# Shaping a minibinder against a protein tyrosine phosphatase

The target is a protein tyrosine phosphatase from Acinetobacter sp. ANC 4558.

Target sequence: MLNDLRIALLLMSLSIFNIACADVHVERPIEWGTLIHKTNNFYRVSSSVYRSKQPSKEFIPLLKQHNIDIILNLRVSNKDKILFKDLPFQLKHVPIRTYAMSKENLLDVMKVIQDAHQQNKNVLIHCYHGSDRTGATIAMYRIIFENWSTENALHEMKTGGYGFHPIWSNLEKLFSPKNIKWIQQELSNPST

Starting binder: MLSDADRARLRIVREESRGGDDIKSRDDLEAVLRMIAALSGGVSVAELLRAYRRLRREARRRR

This is the structural model for those sequences.
Amino acid sequence: MLNDLRIALLLMSLSIFNIACADVHVERPIEWGTLIHKTNNFYRVSSSVYRSKQPSKEFIPLLKQHNIDIILNLRVSNKDKILFKDLPFQLKHVPIRTYAMSKENLLDVMKVIQDAHQQNKNVLIHCYHGSDRTGATIAMYRIIFENWSTENALHEMKTGGYGFHPIWSNLEKLFSPKNIKWIQQELSNPST
Amino acid sequence: MLSDADRARLRIVREESRGGDDIKSRDDLEAVLRMIAALSGGVSVAELLRAYRRLRREARRRR
């Protein structure tokens, strides 16, 4: 027969579990990006792909700590050229206006990621906020390289806590089956 | 008459133009305002532009 102390401890542990479950209102799926540093909107997306807002000089030590090799800038401005001068980062620049982001832009950034994978290099992908252009890029990365459904990739983009802005209705339209197939075909083409 | 949603959208546009380089020209701004007008279903680009200009004037006065 359990004594009153054992029963009380069991009931308290059940109460703690219930309170903890109620407090976990928004649970992130395990496969979504893992937060590294909130202020920089810095997440690990996969073993070799990372995302953030526009880096600052103060962010450089954290980028080195995570063994970032390639910095892919999606902004029209190229502040990275000055910021990372004489540092051991390979700089890639695909300038994108958010309202005019195109399937050709997505193909260009998928080629950078594909080349990085072939070299076993870690890639940081960023725009200004790290939310919208970066989010669309990561969503296509999930589909092309990780075989996610379009629904799941767009769900991560919009609700993963990265700060996606719903006014960019053009971004979701990029994810038609036709556009995805075209990107897959172009990535397989050795002459591009 | 602008909805609360349209006002929130205009604040996002201002944030994007202040901190980034995506919205630098009149053409950039008008393209984004056309997207907002399509979302709202009843507000013209001209109405949004007037409201945006008012929002910017108010922000300057508070500095």

Every structure and outcome here is computed, and none reflects a measured affinity.

## The binder's loop and second helix

What does D22E do to predicted affinity for the target?

Prediction: It leaves it about the same. Asp22, in the loop between the binder's helices, hydrogen-bonds to target Thr98 and forms a salt bridge with target Arg133. The longer glutamate keeps both interactions, reaches the backbone of Thr98 and rests against target Arg97. These additions bring no clear gain, so the starting design remains the incumbent, the best so far.

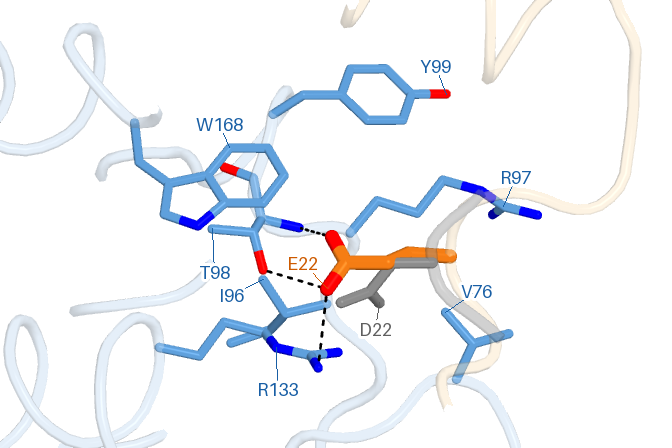
D22E is shown near target Arg97, Thr98 and Arg133, with the old side chain gray, the new one orange and target residues blue. Here and below, any dashes link polar atoms that lie close in one sampled model; the text goes by what most predictions agree on, which may be fewer bonds.

Does V32K improve modelled binding?

Prediction: No, it makes binding far worse. Val32, on the binder's second helix, lies against target Tyr99 and Trp168. With lysine there, the binder cannot be placed reliably, so the new contacts are unknown. A plausible cause is the cost of burying a charge against this aromatic surface. Valine stays.

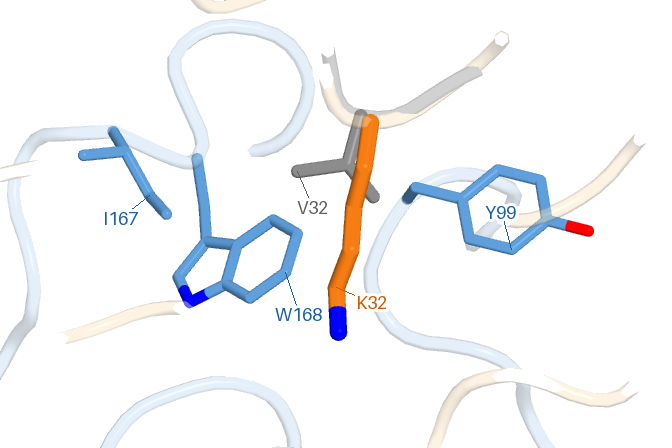
V32K is shown with the variant laid onto the earlier design's pose, beside target Tyr99, Ile167 and Trp168.

Suppose a colleague expects the D22S variant to bind more poorly than the incumbent. Do the calculations agree?

Prediction: No, it binds more strongly. Serine gives up the salt bridge but hydrogen-bonds to target Arg133 and to the side chain and backbone of target Thr98, while touching target Arg97. In this model, binder Asp21 also picks up a salt bridge with Arg133. A small hydroxyl may fit this spot better than either acid. D22S is carried forward.

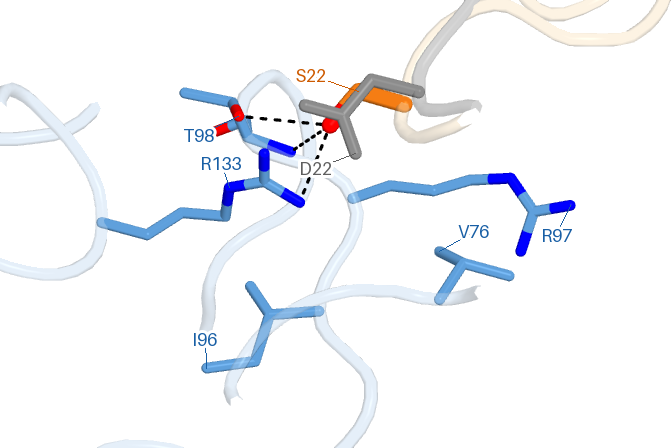
D22S is shown with target Val76, Ile96, Arg97, Thr98 and Arg133.

Is the I36V/L39Q variant expected to bind more tightly or more loosely than the incumbent?

Prediction: More tightly. Both positions lie on the binder's second helix and touch target Ile167. Val36 keeps that contact with a smaller side chain. Gln39 keeps it too and adds a hydrogen bond to the backbone of Ile167, which leucine's side chain cannot make. That bond is an attractive explanation, but neither replacement is tested alone. Both join the incumbent.

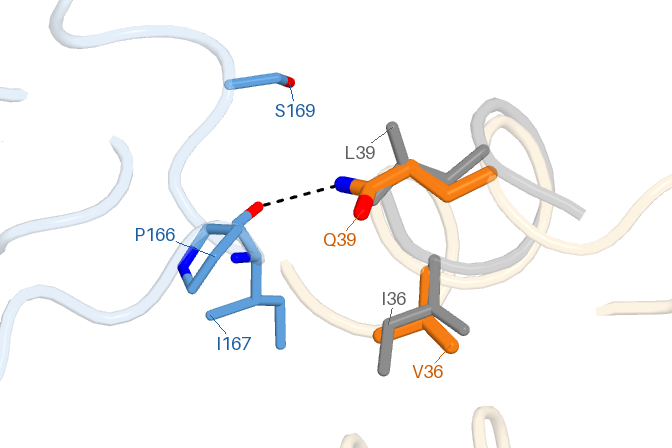
I36V/L39Q is shown beside target Pro166, Ile167 and Ser169.

If the binder carried R63E, would its predicted binding get stronger?

Prediction: No, it would stay about the same. Position 63 is the binder's C-terminal residue, and neither arginine nor glutamate makes lasting contact with the target. That probably explains why even a charge reversal matters so little. Arg63 remains.

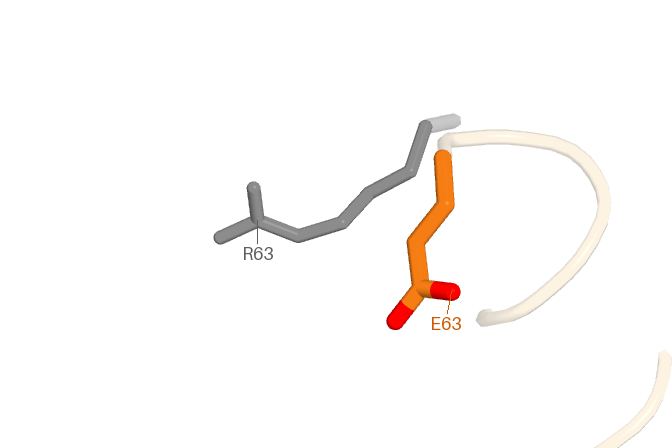
R63E is shown with no target residue close enough to draw.

## The first helix and the rest of the binding face

Does E15D/K24Q strengthen or weaken the modelled complex?

Prediction: It does neither. Glu15, on the binder's first helix, only grazes target Tyr128 and His129, whereas aspartate settles against both and hydrogen-bonds to His129. In the binder's loop, Lys24 touches target Val76, while glutamine instead hydrogen-bonds to target Arg97. Meanwhile, binder Gly20 loses its backbone hydrogen bond to target Arg133, and binder Asp21 loses contact with Val76 and the backbone of target Ser77. Gains and losses may cancel, and the incumbent stands.

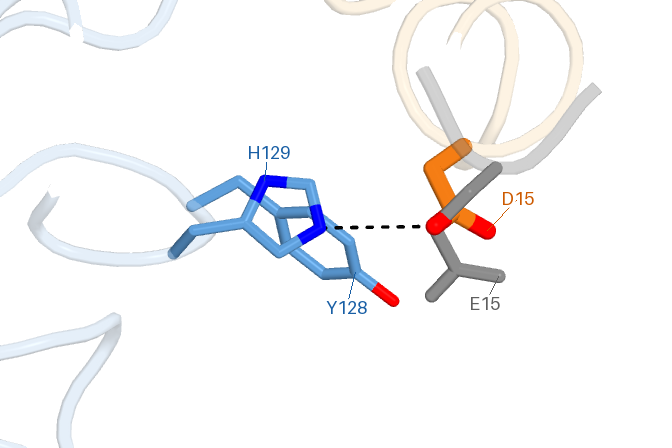
E15D is shown beside target Tyr128 and His129.

What effect does V13L/A31E have on computed affinity?

Prediction: It reduces it sharply. On the binder's first helix, Val13 scarcely reaches target Ile167, while leucine presses against Ile167 and Trp168. On the second helix, Glu31 lies against target Tyr99, as alanine does. The contacts alone do not explain the drop. Crowding by leucine or an unpaired charge beside the tyrosine could be responsible, but this step cannot separate them. Neither replacement is kept.

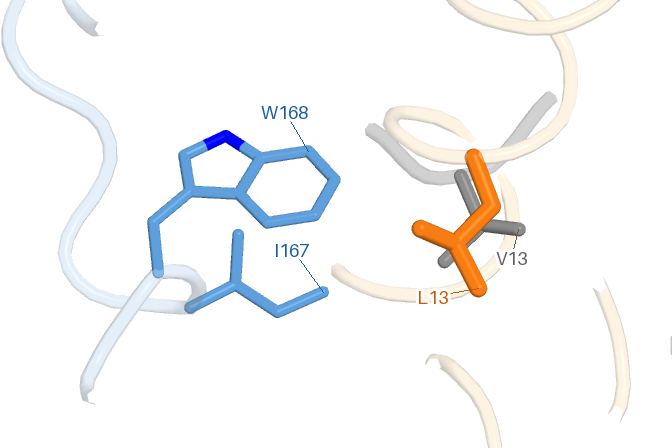
V13L is shown beside target Ile167 and Trp168.

Does K24E improve predicted binding?

Prediction: No, it is roughly neutral. This binder loop position trades lysine's contact with target Val76 for a salt bridge with target Arg97. As in the variant with Gln24, binder Gly20 and Asp21 lose their holds on target Arg133, Val76 and the Ser77 backbone. Reaching Arg97 from here seems to come at the expense of the rest of the loop. Lys24 stays.

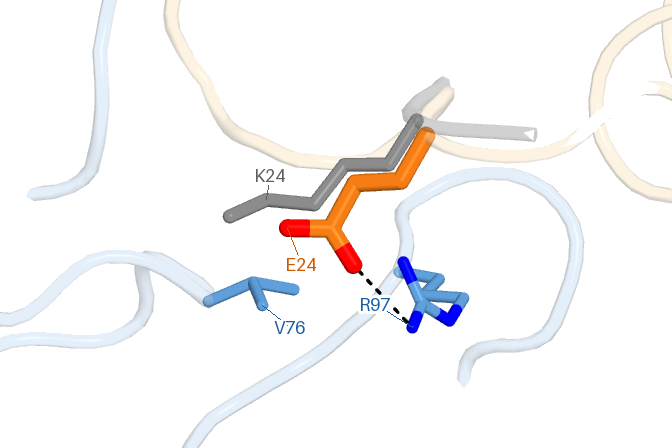
K24E is shown with target Val76 and Arg97.

A colleague suspects that E15D alone gives poorer modelled binding than the incumbent. Is that so?

Prediction: No, binding is comparable. Binder Asp15 only brushes target Tyr128, and the hydrogen bond to target His129 seen with E15D/K24Q is absent. Shortening an acid at the edge of the interface apparently does little by itself. The incumbent is unchanged.

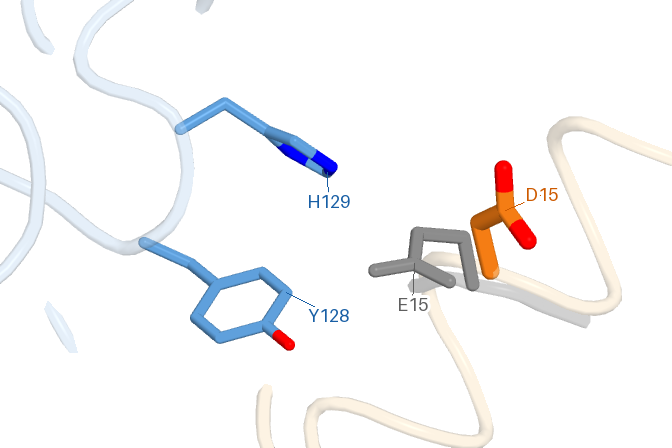
E15D is shown with target Tyr128 and His129.

Would you expect the V32G/M35F variant to bind more tightly or more loosely than the incumbent?

Prediction: Neither; it binds about as well. Glycine removes binder Val32's packing against target Tyr99 and Trp168. One helical turn along, phenylalanine keeps methionine's contacts with target Tyr99, Trp168 and Asn170 and adds Ile167, which binder Val36 no longer touches. The larger ring may make up for the missing valine. If so, the earlier trouble with Lys32 owes more to adding lysine than to losing valine. The pair is not adopted.

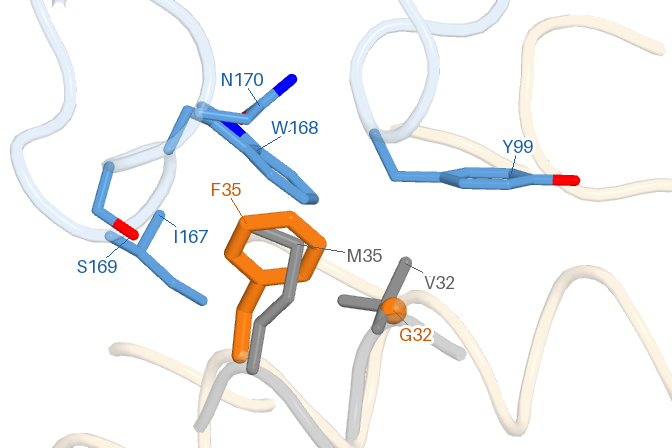
V32G/M35F is shown with target Tyr99, Ile167, Trp168, Ser169 and Asn170.

With I12V/E16A in the binder, would computed binding get stronger?

Prediction: No, it would stay about the same. Both replacements are on the binder's first helix. Val12 retains isoleucine's contact with target His165 and also meets Ile167 and Trp168. Ala16 still touches Trp168 but loses glutamate's hydrogen bond to target Thr98 and salt bridge with target Arg133. Either those polar contacts contribute little or the new packing offsets their loss. The incumbent holds.

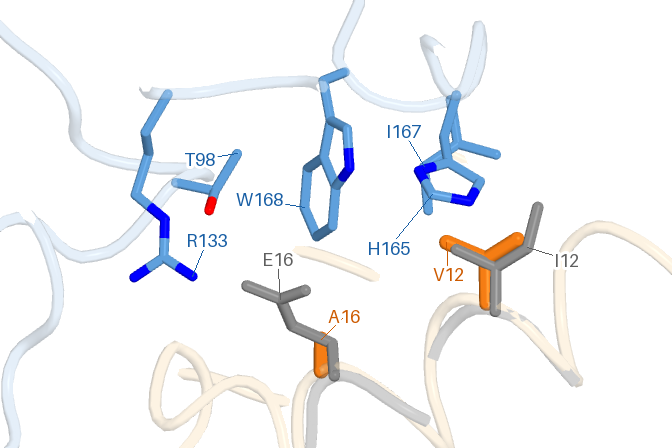
I12V/E16A is shown with target Thr98, Arg133, His165, Ile167 and Trp168.

## Around the target's arginines

Is the predicted complex strengthened or weakened by S22A/Q39E?

Prediction: It is greatly weakened. Without its hydroxyl, binder position 22 loses its hydrogen bonds to target Thr98 and Arg133, and alanine makes only a backbone bond to target Arg97. Binder Glu39 still touches target Ile167 but no longer bonds to its backbone. Binder Gly20 also loses its bond to Arg133, and binder Asp21 its side-chain bond to target Ser77. Each replacement removes a hydrogen-bond donor, so either or both could be responsible. Ser22 and Gln39 stay.

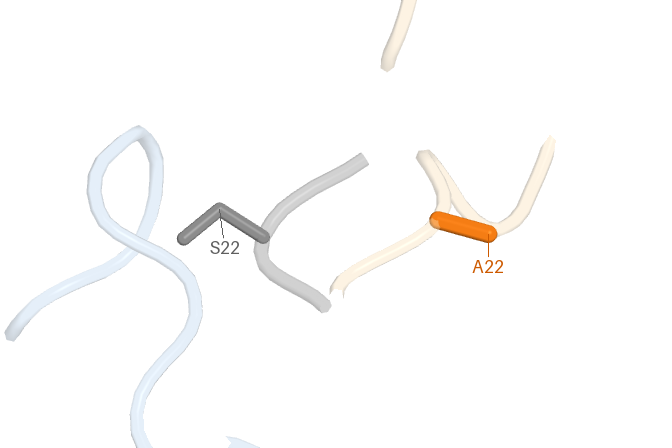
S22A is shown with the old binder laid onto the new pose and no target residue near enough to draw.

What does D21S/D28N do to modelled affinity?

Prediction: It lowers it severely. Asp21, in the binder's loop, forms a salt bridge with target Arg75, touches Val76 and hydrogen-bonds to Ser77. Serine abandons these for target Thr98, with which binder Ser22 loses its bonds. On the second helix, Asn28 keeps aspartate's hydrogen bond and packing with target Tyr99 but loses the salt bridge with target Arg97. Removing acids that face arginines is the likely cost, though each one's share is unknown. Both aspartates are retained.

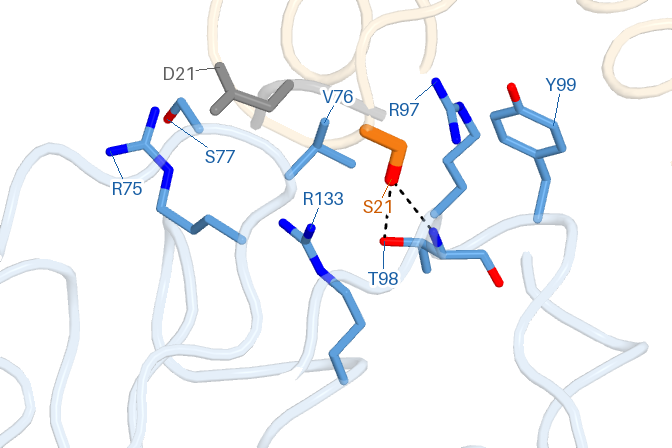
D21S is shown among target residues including Arg75, Ser77, Thr98 and Arg133.

Does D21N alone improve computed binding?

Prediction: No, it makes binding worse. Asparagine is about the size of aspartate but uncharged, and it leaves target Arg75, Val76 and Ser77 for Arg97 and Thr98. Binder Gly20 loses its bond to target Arg133, and binder Ser22 its bond to the Thr98 backbone. Both neutral residues tried at position 21 drift toward Thr98, suggesting that the negative charge holds the loop in place. Asp21 stays.

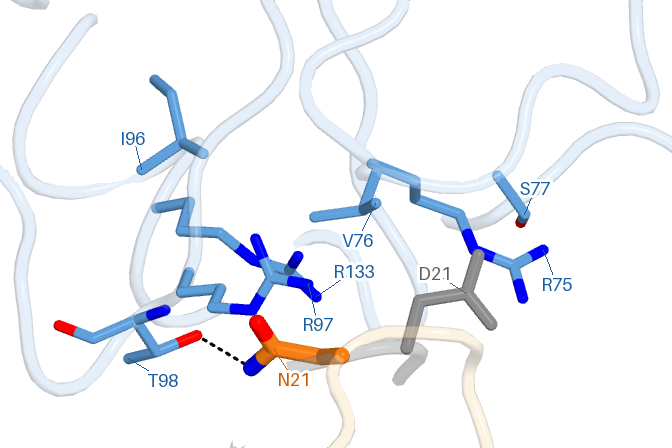
D21N is shown among target residues including Arg75, Ser77, Arg97 and Thr98.

Is it true, as a colleague might guess, that G20R lowers predicted affinity relative to the incumbent?

Prediction: No, it is comparable. Gly20 ends the binder's first helix and hydrogen-bonds through its backbone to target Arg133. Arginine makes no persistent contact, and binder Glu16 shifts from target Thr98 and Arg133 to His129. The contacts do not show why these losses cost so little. Glycine remains.

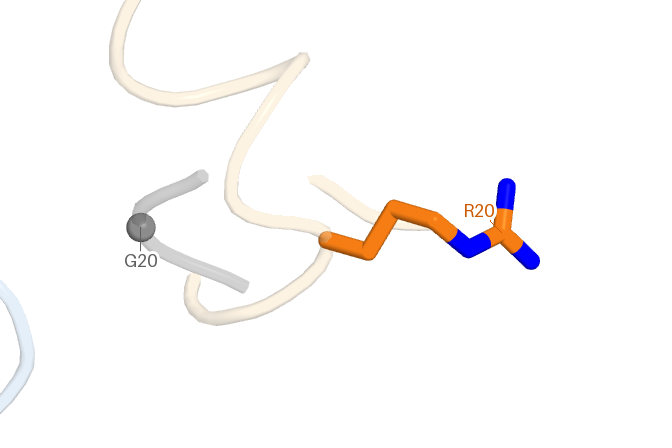
G20R is shown with the old binder laid onto the new pose and no target residue within drawing range.

In the calculations, does the S22L variant bind more tightly or more loosely than the incumbent?

Prediction: More loosely. Leucine in the binder's loop lies against target Arg97, Thr98 and Trp168, but its side chain cannot make serine's hydrogen bonds. Binder Glu16 and Gly20 also lose their links to target Arg133. Since the acids and serine all bond to Thr98 and Arg133, this site appears to need a polar group more than bulk. Ser22 is kept.

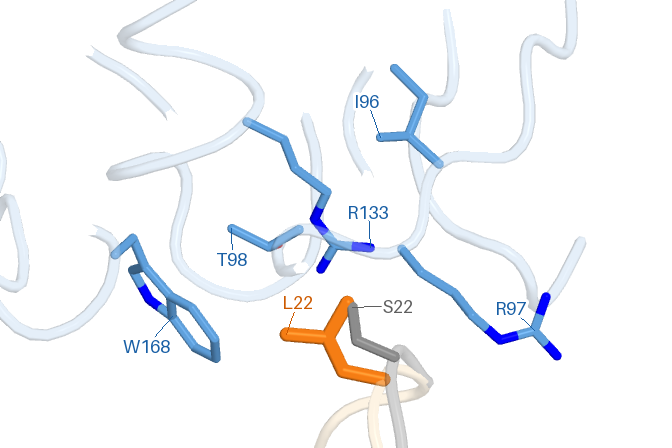
S22L is shown with target Ile96, Arg97, Thr98, Arg133 and Trp168.

If the binder carried E15D/G19H, would its modelled binding get stronger?

Prediction: Yes, it would. On the binder's first helix, His19 keeps glycine's backbone hydrogen bond to target Arg75 and adds a ring that rests against target Tyr128. Binder Asp15 hydrogen-bonds to target His129, which glutamate only grazes. Because E15D alone is neutral, the gain probably depends on His19, either by itself or together with Asp15. Both are carried forward.

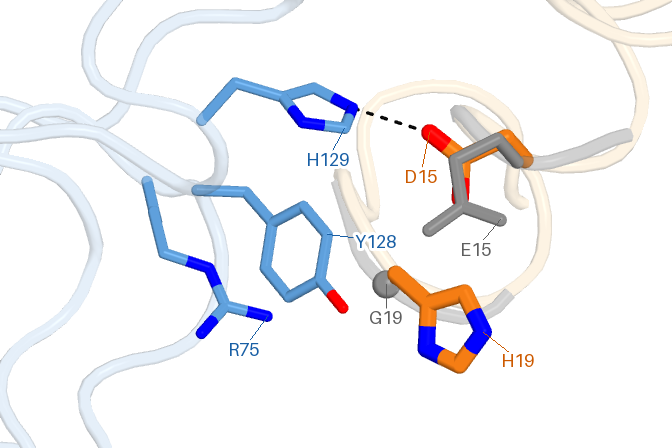
E15D/G19H is shown with target Arg75, Tyr128 and His129.

## What this target wants from a binder

The best design carries E15D/G19H/D22S/I36V/L39Q. It is predicted to bind far better than the starting design, and its interface is modelled with confidence.

Final binder: MLSDADRARLRIVRDESRHGDSIKSRDDLEAVLRMVAAQSGGVSVAELLRAYRRLRREARRRR

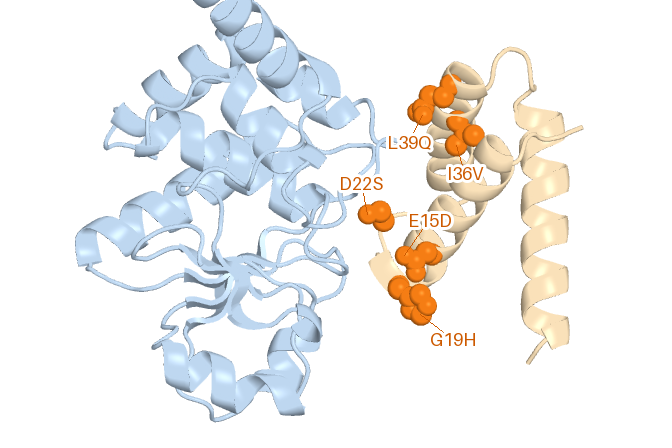
The whole final complex is shown with the target pale blue, the binder pale orange and side chains that differ from the start as orange spheres.

In the binder's loop, the predictions favor an aspartate at 21 facing target Arg75 and Ser77, and a small hydrogen-bonding side chain at 22 for target Thr98 and Arg133. On the second helix, they favor keeping Asp28 beside target Arg97, although it is never replaced alone. They also favor uncharged packing from binder positions 31, 32, 35 and 36 across target Tyr99, Ile167 and Trp168, with Gln39 bonding to the Ile167 backbone. On the first helix, binder His19 and Asp15 together suit target Tyr128 and His129.

The predictions argue against lysine at binder position 32, loss of the charge at 21 and leucine at 22, and against the combinations V13L/A31E, S22A/Q39E and D21S/D28N. Extra contacts alone are a poor guide: a new salt bridge from binder position 24 comes with losses along the loop and no predicted gain.